Designing a minibinder for the pyrin domain-containing protein 1-like of Latimeria chalumnae

Target sequence: MDKPIKHILYNILSELTGSEPKTFKWMLQDLKVKDGYRNILKGELEEADKCDLTDLLISYYPGGYAAEVMKNVLDVINKKDLAAKLNEEVQRGVNTSSTAT

Starting binder: SAEEFIREFMKAKAEYLKKNGVYNYEEHNEELKEFLRELLSNFSEEEIEEAKRIAKEKAPDSEYKVYMRARKILRKKLEERRKNQ

In silico complex, binder last:
């Protein structure tokens, strides 16, 4: 059984500690995004726990873009290990060649 | 009921996003529904309706925020149950 992208994102968010979740949300509000997309509305982020935040990322950035957005924010807040972990988990899900299939 | 909550939440979400210029994000709605079903399965219909009532009293900016807050109330209650017991 493959992990849904949602569970991958949720697990990465769960590894943020201390002030990192607040910093993550702060950076996400003003992140530069691709044409055709927009930043997540501030009112939604303010109310969001990590489950809500996962939903918002997928809703605003479908088609695998949510993972790229999360990676970019993780890089900016100096959580490159988490960004790499996210990238590996997403590639595993997309390819489904080495572990889940 | 839980299914009515889910249906109305998804409707309110779509209307809120559309009003604010956000389109074409329905592809992941089934995953959201599934997480909502799992959460709501831990609560009675009375508990779900009470969470909605509490959410409406505190911040009636929009129906979507009511449902987001109700979900947050129920999630927090579930977490507290697991810590205390």
């Amino acid at each position: 059984m493959d992990k849904p992208i949602k569970h991958i994102l949720y697990n990465i968010l769960s590894e943020l500690t201390g002030s990192e979740p607040k910093t993550f949300k702060w950076m996400l509000q003003d992140l530069k995004v691709k044409d055709g997309y927009r930043n997540i509305l501030k009112g939604e982020l303010e109310e969001a726990d990590k489950c809500d935040l996962t939903d918002l990322l997928i809703s605003y950035y479908p088609g695998g873009y949510a993972a790229e957005v999360m990676k970019n924010v993780l890089d900016v807040i100096n959580k490159k290990d988490l960004a790499a972990k996210l990238n590996e988990e997403v590639q595993r899900g997309v390819n489904t060649s080495s572990t889940a299939t | 009921s839980a299914e009515e909550f889910i249906r109305e939440f998804m409707k309110a979400k779509a209307e809120y996003l559309k009003k604010n210029g956000v389109y074409n994000y329905e592809e992941h709605n089934e995953e959201l529904k599934e997480f909502l079903r799992e959460l709501l399965s831990n609560f009675s219909e009375e508990e779900i309706e009470e969470a909605k009532r509490i959410a409406k009293e505190k911040a009636p900016d929009s129906e979507y925020k009511v449902y987001m807050r109700a979900r947050k109330i129920l999630r927090k209650k579930l977490e507290e149950r697991r810590k205390n017991q």

All structures and binding effects described here are predicted by computation, not measured.

What happens when the starting binder takes the substitutions Glu31Met/Arg75Phe?

Result: Computed binding goes down, so the start remains the running best. Hydrophobic side chains replace charges in binder helices 2 and 4, but neither design docks reliably, so contacts cannot explain the difference.

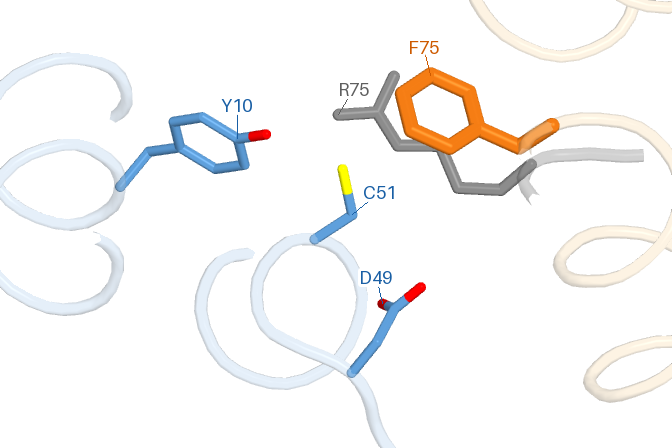
Arg75Phe near target Tyr10, Asp49 and Cys51, with the old side chain gray, the new one orange and target residues blue. These views use one predicted model apiece and draw its polar contacts as dashes; only those that persist from model to model count as bonds in the text.

How does Leu32Ile/Lys72Arg affect the starting binder?

Result: Predicted affinity increases greatly, and this becomes the running best. A defined binding mode appears, with Ile32 in helix 2 resting on target Asp55 and Ile58. Arg72 in helix 4 forms salt bridges with target Glu47 and Asp52, hydrogen-bonds to the Glu47 backbone and lies against Asp49. Its broad, charged tip plausibly suits this acidic patch, though the substitutions share the credit.

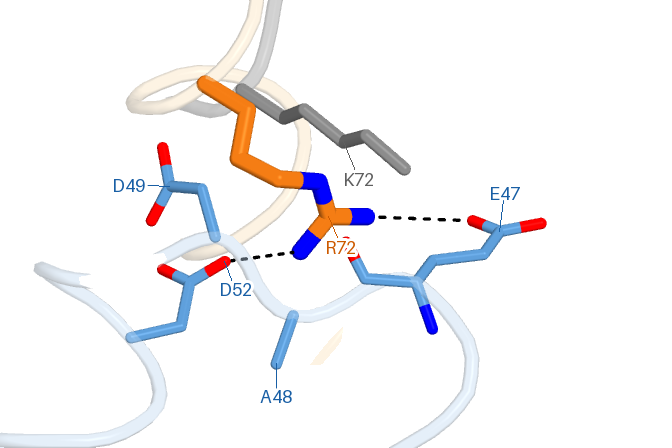
Lys72Arg with target Glu47, Ala48, Asp49 and Asp52.

What does Tyr23Lys/Tyr25Asn do in the binder's loop?

Result: The modelled interface deteriorates, and the pair is dropped. Position 23 only grazes the target either way. Tyr25 leaned on target Ser59; Asn25 keeps that contact, reaches Pro62 and hydrogen-bonds to the backbone of Ile58 and Ser59. Binder Glu27 loses touch with target Pro62, but the contacts offer no clear explanation.

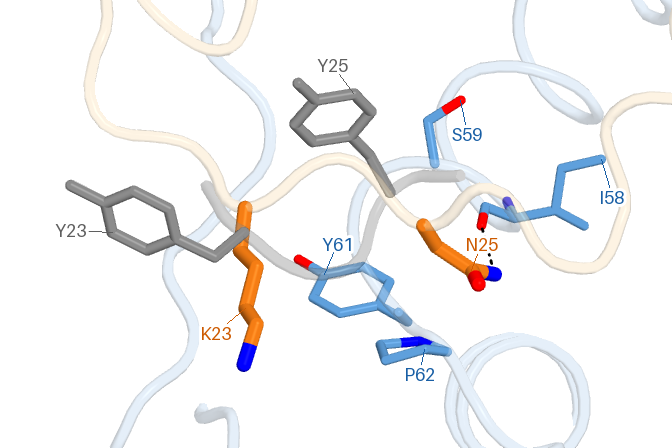
Tyr25Asn and Tyr23Lys with target Ile58, Ser59, Tyr61 and Pro62.

How does the binder fare with Phe35Met/Lys65Arg?

Result: This step is a predicted loss and is not kept. Phe35 in helix 2 covered target Lys6 and His7, whereas Met35 reaches only Lys6. In helix 4, Arg65 hydrogen-bonds to the backbone of target Gly43, which Lys65 merely brushed. Losing the ring may outweigh that bond.

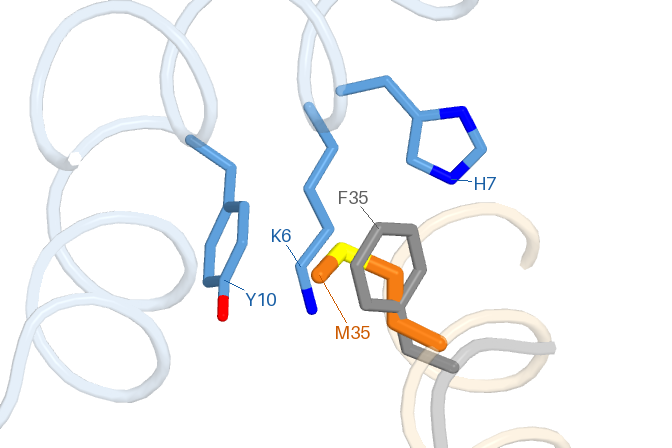
Phe35Met with target Lys6, His7 and Tyr10.

What follows from Tyr16Asp/Asn24Ser?

Result: Predicted affinity decreases, leaving the running best in place. Tyr16 in helix 1 lay against target Glu44 and hydrogen-bonded to it; Asp16 instead brings a like charge close, which probably repels. Loop position 24 is marginal with either residue. Binder Phe35 gains target Cys51, while binder Tyr25 leaves target Ser59.

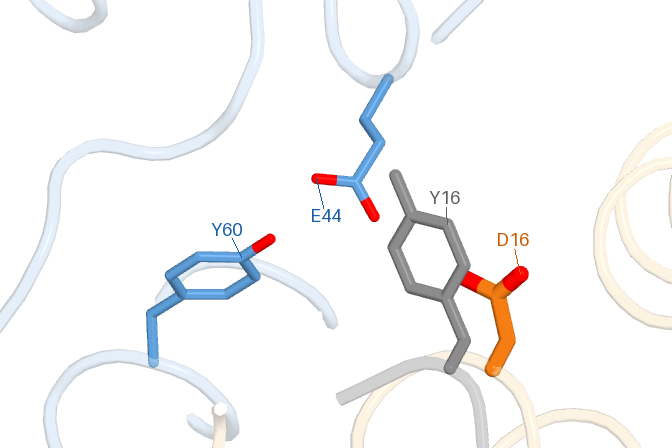
Tyr16Asp with target Glu44 and Tyr60.

What is the effect of Ile32Leu/Arg72Phe?

Result: Computed binding falls steeply, and the pair is discarded. The binder no longer settles in a reliable position. Phenylalanine cannot reproduce the salt bridges of Arg72, a likely cost, although Ile32 is removed from target Asp55 and Ile58 in the same step.

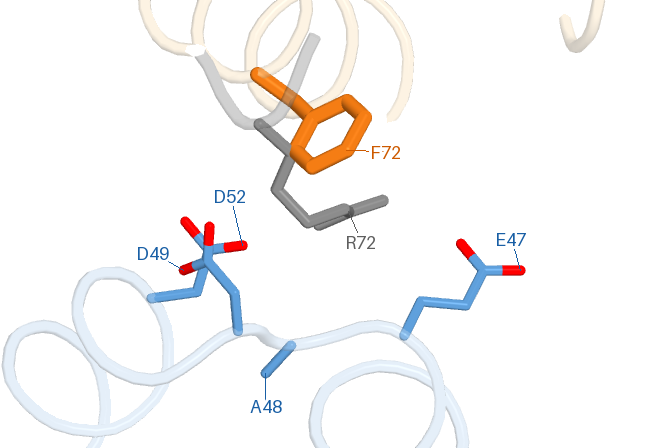
Arg72Phe with target Glu47, Ala48, Asp49 and Asp52.

Where does Phe35Glu/Arg72Lys lead?

Result: The modelled interface deteriorates, so neither is retained. Glu35 trades ring packing for a salt bridge with target Lys6, but sits near the like charge of Asp55. Lys72 keeps the bond to the target's Glu47 backbone yet loses the salt bridges, suggesting that positive charge alone is not enough. The binder also shifts toward target Leu41 and Arg38, giving up helix 1 contacts with Glu44, Ser59 and Tyr60.

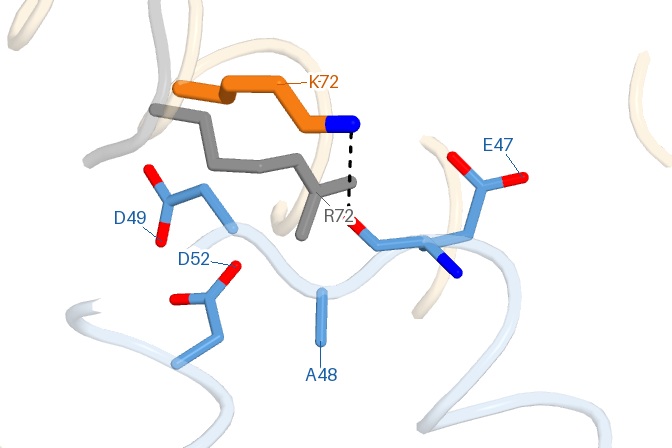
Arg72Lys with target Glu47, Ala48, Asp49 and Asp52.

What does His28Tyr do on its own?

Result: Predicted affinity is essentially unchanged, and His28 stays. Both rings, in helix 2, lie against target Ile5 and Ile58. Tyrosine also reaches target Pro62 and hydrogen-bonds to the Gly64 backbone, without evident benefit.

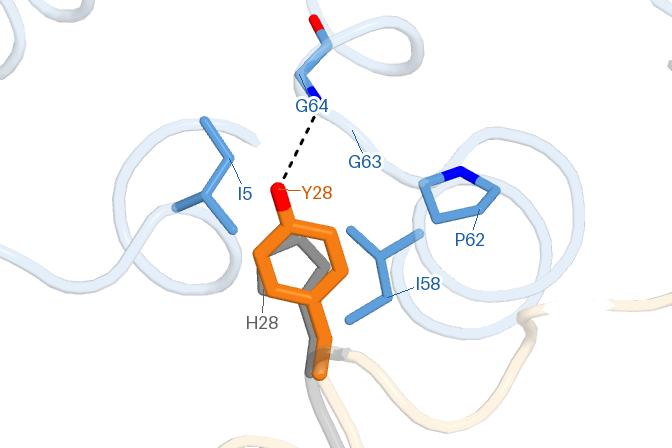
His28Tyr with target Ile5, Ile58, Pro62, Gly63 and Gly64.

How does the binder respond to Tyr25Leu/Arg72Tyr?

Result: There is a large predicted loss, and the pair is set aside. Docking becomes uncertain. An uncharged ring again replaces the arginine facing target Glu47 and Asp52, a plausible cause, though removing Tyr25 from target Ser59 may contribute.

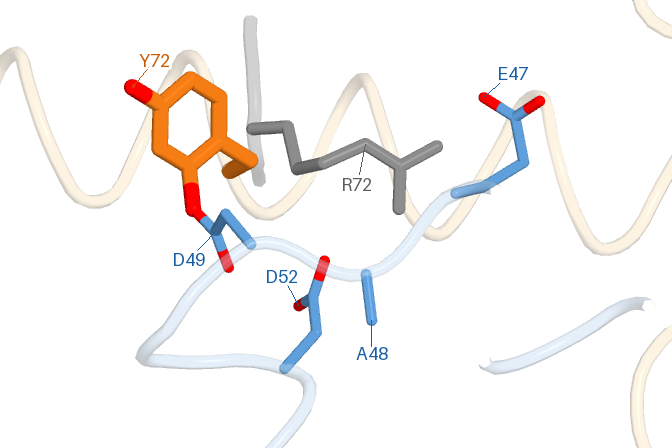
Arg72Tyr with target Glu47, Ala48, Asp49 and Asp52.

What comes of Glu31Val in helix 2?

Result: Computed binding goes down, so Glu31 remains. Both side chains touch target Pro4 and Lys6, but only glutamate hydrogen-bonds to the backbone of Ile5 and Lys6. Valine has no acceptor in its side chain, which likely accounts for the decline.

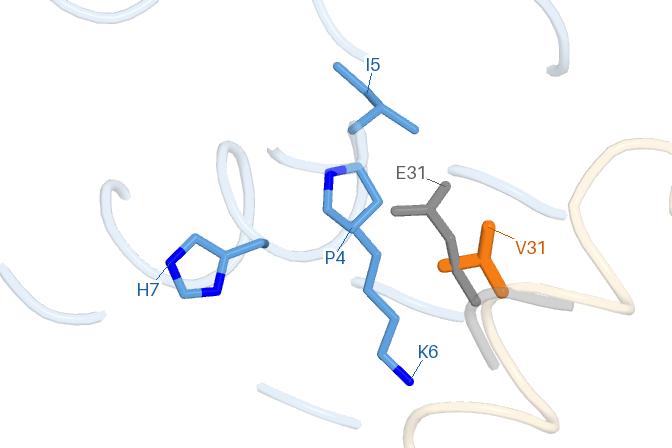
Glu31Val with target Pro4, Ile5, Lys6 and His7.

How does Asn24Leu/Arg71His turn out?

Result: Predicted affinity decreases sharply, and the running best stands. No dependable binding mode survives. Arg71 in helix 4, despite lying near target Lys6, touched Cys51 and formed salt bridges with Asp52 and Asp55. Histidine is shorter and mostly neutral, making it a likelier cause than the change at peripheral Asn24.

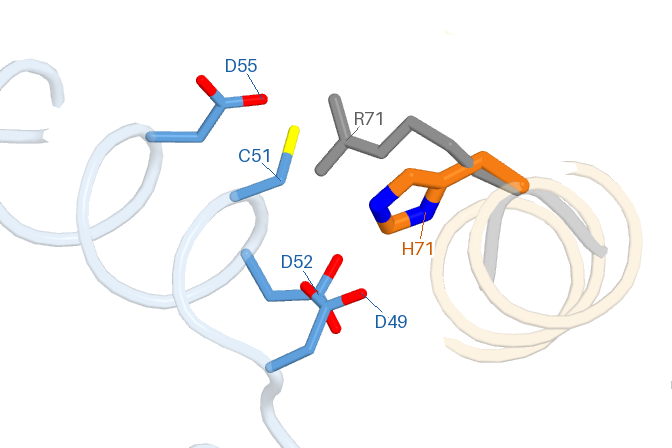
Arg71His, laid onto the earlier design's pose, with target Asp49, Cys51, Asp52 and Asp55.

What does Phe35Tyr/Arg75Ile bring?

Result: The modelled interface deteriorates severely, and both are dropped. The binder's placement is again uncertain. Arg75 paired its charge with target Asp49 and rested on Cys51, and isoleucine cannot supply that charge. The hydroxyl added at position 35, previously beside target Lys6 and His7, could also matter.

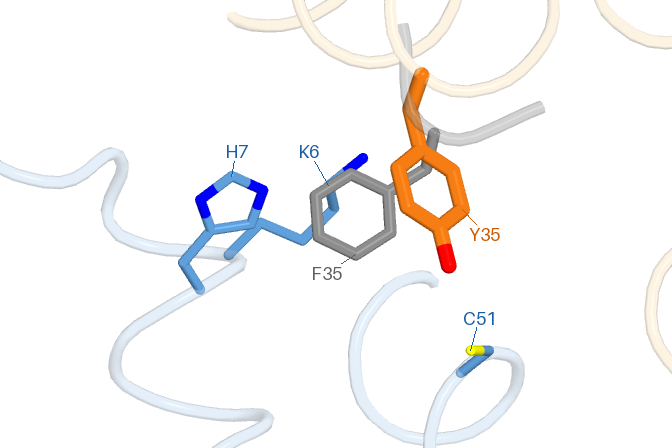
Phe35Tyr with target Lys6, His7 and Cys51.

What happens with Val22Ala/His28Gln?

Result: Computed binding drops a long way, so the pair is not kept. Loop residue Val22 touched target Arg38 and Tyr60, while the smaller alanine reaches only Tyr60. Gln28 finds no lasting partner where the histidine ring met target Ile5 and Ile58. Binder Glu27, Ile32 and Arg72 also lose contacts, while Phe35 and Arg71 gain some; reduced packing overall may be responsible.

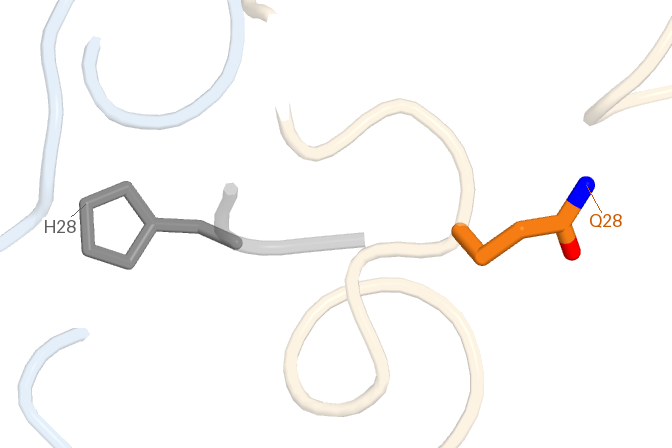
His28Gln, with the old binder laid onto the new pose and no target residue close enough to draw.

How does Lys13Ser/Glu31Gln compare with the running best?

Result: It is a large predicted loss and is discarded. The model cannot place the binder with confidence. Lys13 in helix 1 hydrogen-bonded to target Ser59, perhaps beyond a serine's reach, and glutamine removes the charge with which Glu31 met the backbone of target Ile5 and Lys6. Either could be at fault.

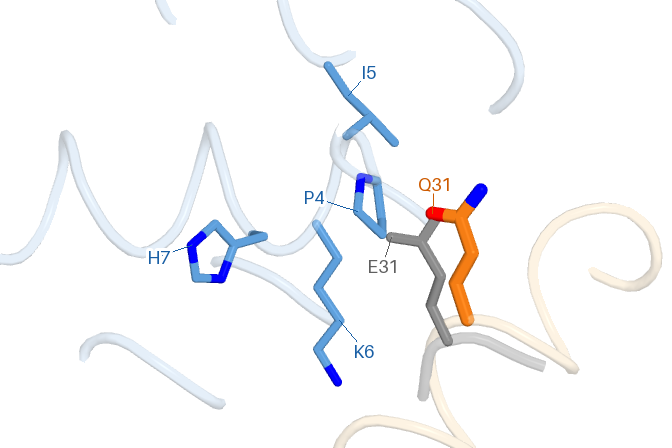
Glu31Gln with target Pro4, Ile5, Lys6 and His7.

What do Tyr25Asn/His28Tyr do together?

Result: The modelled interface improves, giving a new running best. Asn25 adds a hydrogen bond to the backbone of target Ser59. Tyr28 leaves target Ile5, hydrogen-bonds to Asp55 and lies across Asp55, Ile58 and Ser59. The binder shifts: Asn20 and Val22 meet target Leu41, and Gly21 bonds to target Arg38, while the Lys13 and Tyr16 hydrogen bonds and the Leu17 contact with target Tyr60 disappear. Tyr28 alone made little difference, and Asn25 fared poorly alongside Lys23, so the two may depend on each other.

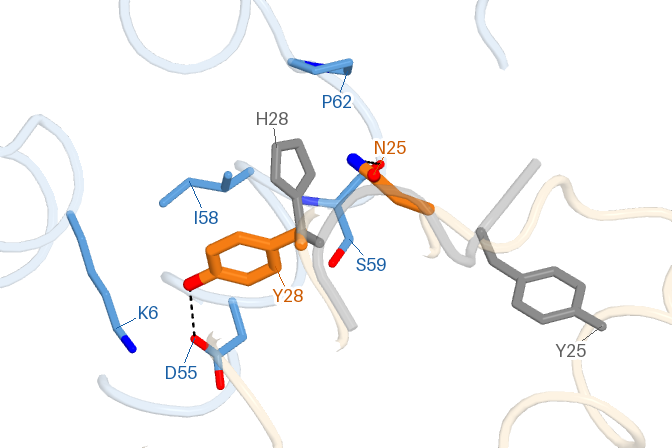
His28Tyr and Tyr25Asn, with the old binder laid onto the new pose, beside target Lys6, Asp55, Ile58, Ser59 and Pro62.

What is the effect of Leu17His in helix 1?

Result: Computed binding holds about level, and Leu17 stays. Leucine only skimmed target Leu41, Glu44 and Tyr60; histidine sits against Glu44 and hydrogen-bonds to it. Binder Asn25 meanwhile loses its packing against target Ser59, perhaps cancelling the benefit.

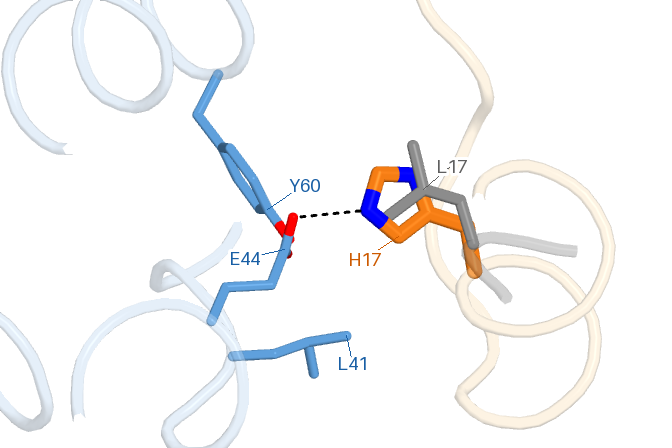
Leu17His with target Leu41, Glu44 and Tyr60.

How does Lys65Leu in helix 4 fare?

Result: Predicted affinity increases, and Leu65 joins the running best. Both residues rest on target Gly43, but leucine gives up a salt bridge with target Glu46, and binder Val22 leaves target Arg38. The contacts do not explain the gain; possibly a nonpolar side chain covers the glycine better.

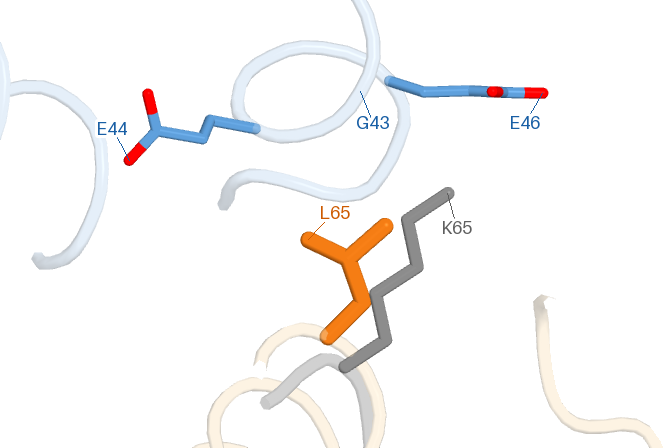
Lys65Leu with target Gly43, Glu44 and Glu46.

What does the neighboring substitution Tyr64Asn do?

Result: Computed binding goes down sharply, so Tyr64 is retained. Asparagine preserves the hydrogen bond to target Glu44 but not the packing, and binder Met68 comes away from target Asp52. New contacts by binder Val22, Asn25 and Ile32 do not compensate, suggesting that the ring's bulk matters here.

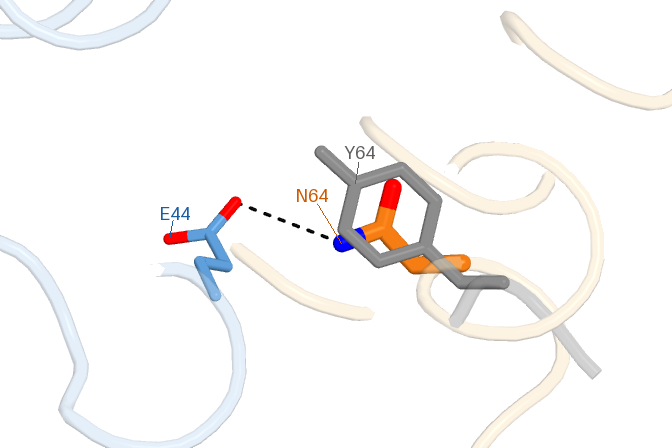
Tyr64Asn with target Glu44.

The best design overall carries Tyr25Asn/His28Tyr/Leu32Ile/Lys65Leu/Lys72Arg, with a confidently modelled interface and far higher predicted affinity than the start.

Final binder: SAEEFIREFMKAKAEYLKKNGVYNNEEYNEEIKEFLRELLSNFSEEEIEEAKRIAKEKAPDSEYLVYMRARRILRKKLEERRKNQ

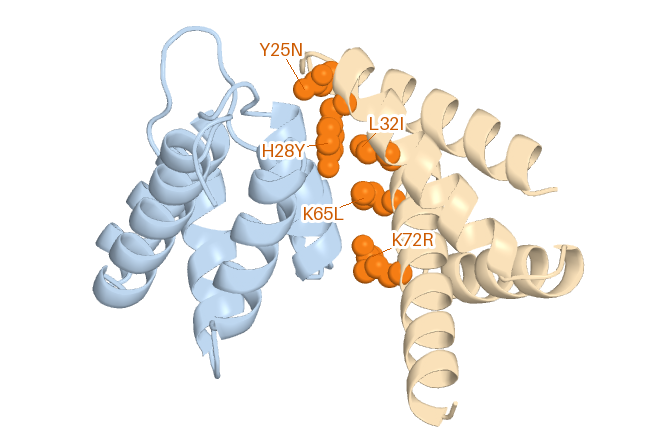
The final complex, with the target pale blue, the binder pale orange and side chains that differ from the start as orange spheres.

The predictions favor arginines at binder positions 69, 71, 72 and 75, facing the acidic patch of target Glu47, Asp49, Asp52 and Asp55, although position 69 was never varied. They also favor rings on the binder: Tyr64 and Tyr16 against target Glu44, Phe35 against target Lys6, and Tyr28 across target Asp55, Ile58 and Ser59, accompanied by the small, polar Asn25. Nonpolar Leu65 suits target Gly43, and Val22 rests on target Leu41 and Tyr60. Binder Ile32 and Glu31 appear worth keeping, though their contacts were seen before the binder shifted.

The predictions argue against uncharged residues opposite the acidic patch, acidic ones beside target Glu44 or Asp55, and giving up ring packing, though much of this evidence comes from paired substitutions. An extra hydrogen bond or salt bridge does not by itself ensure a predicted gain.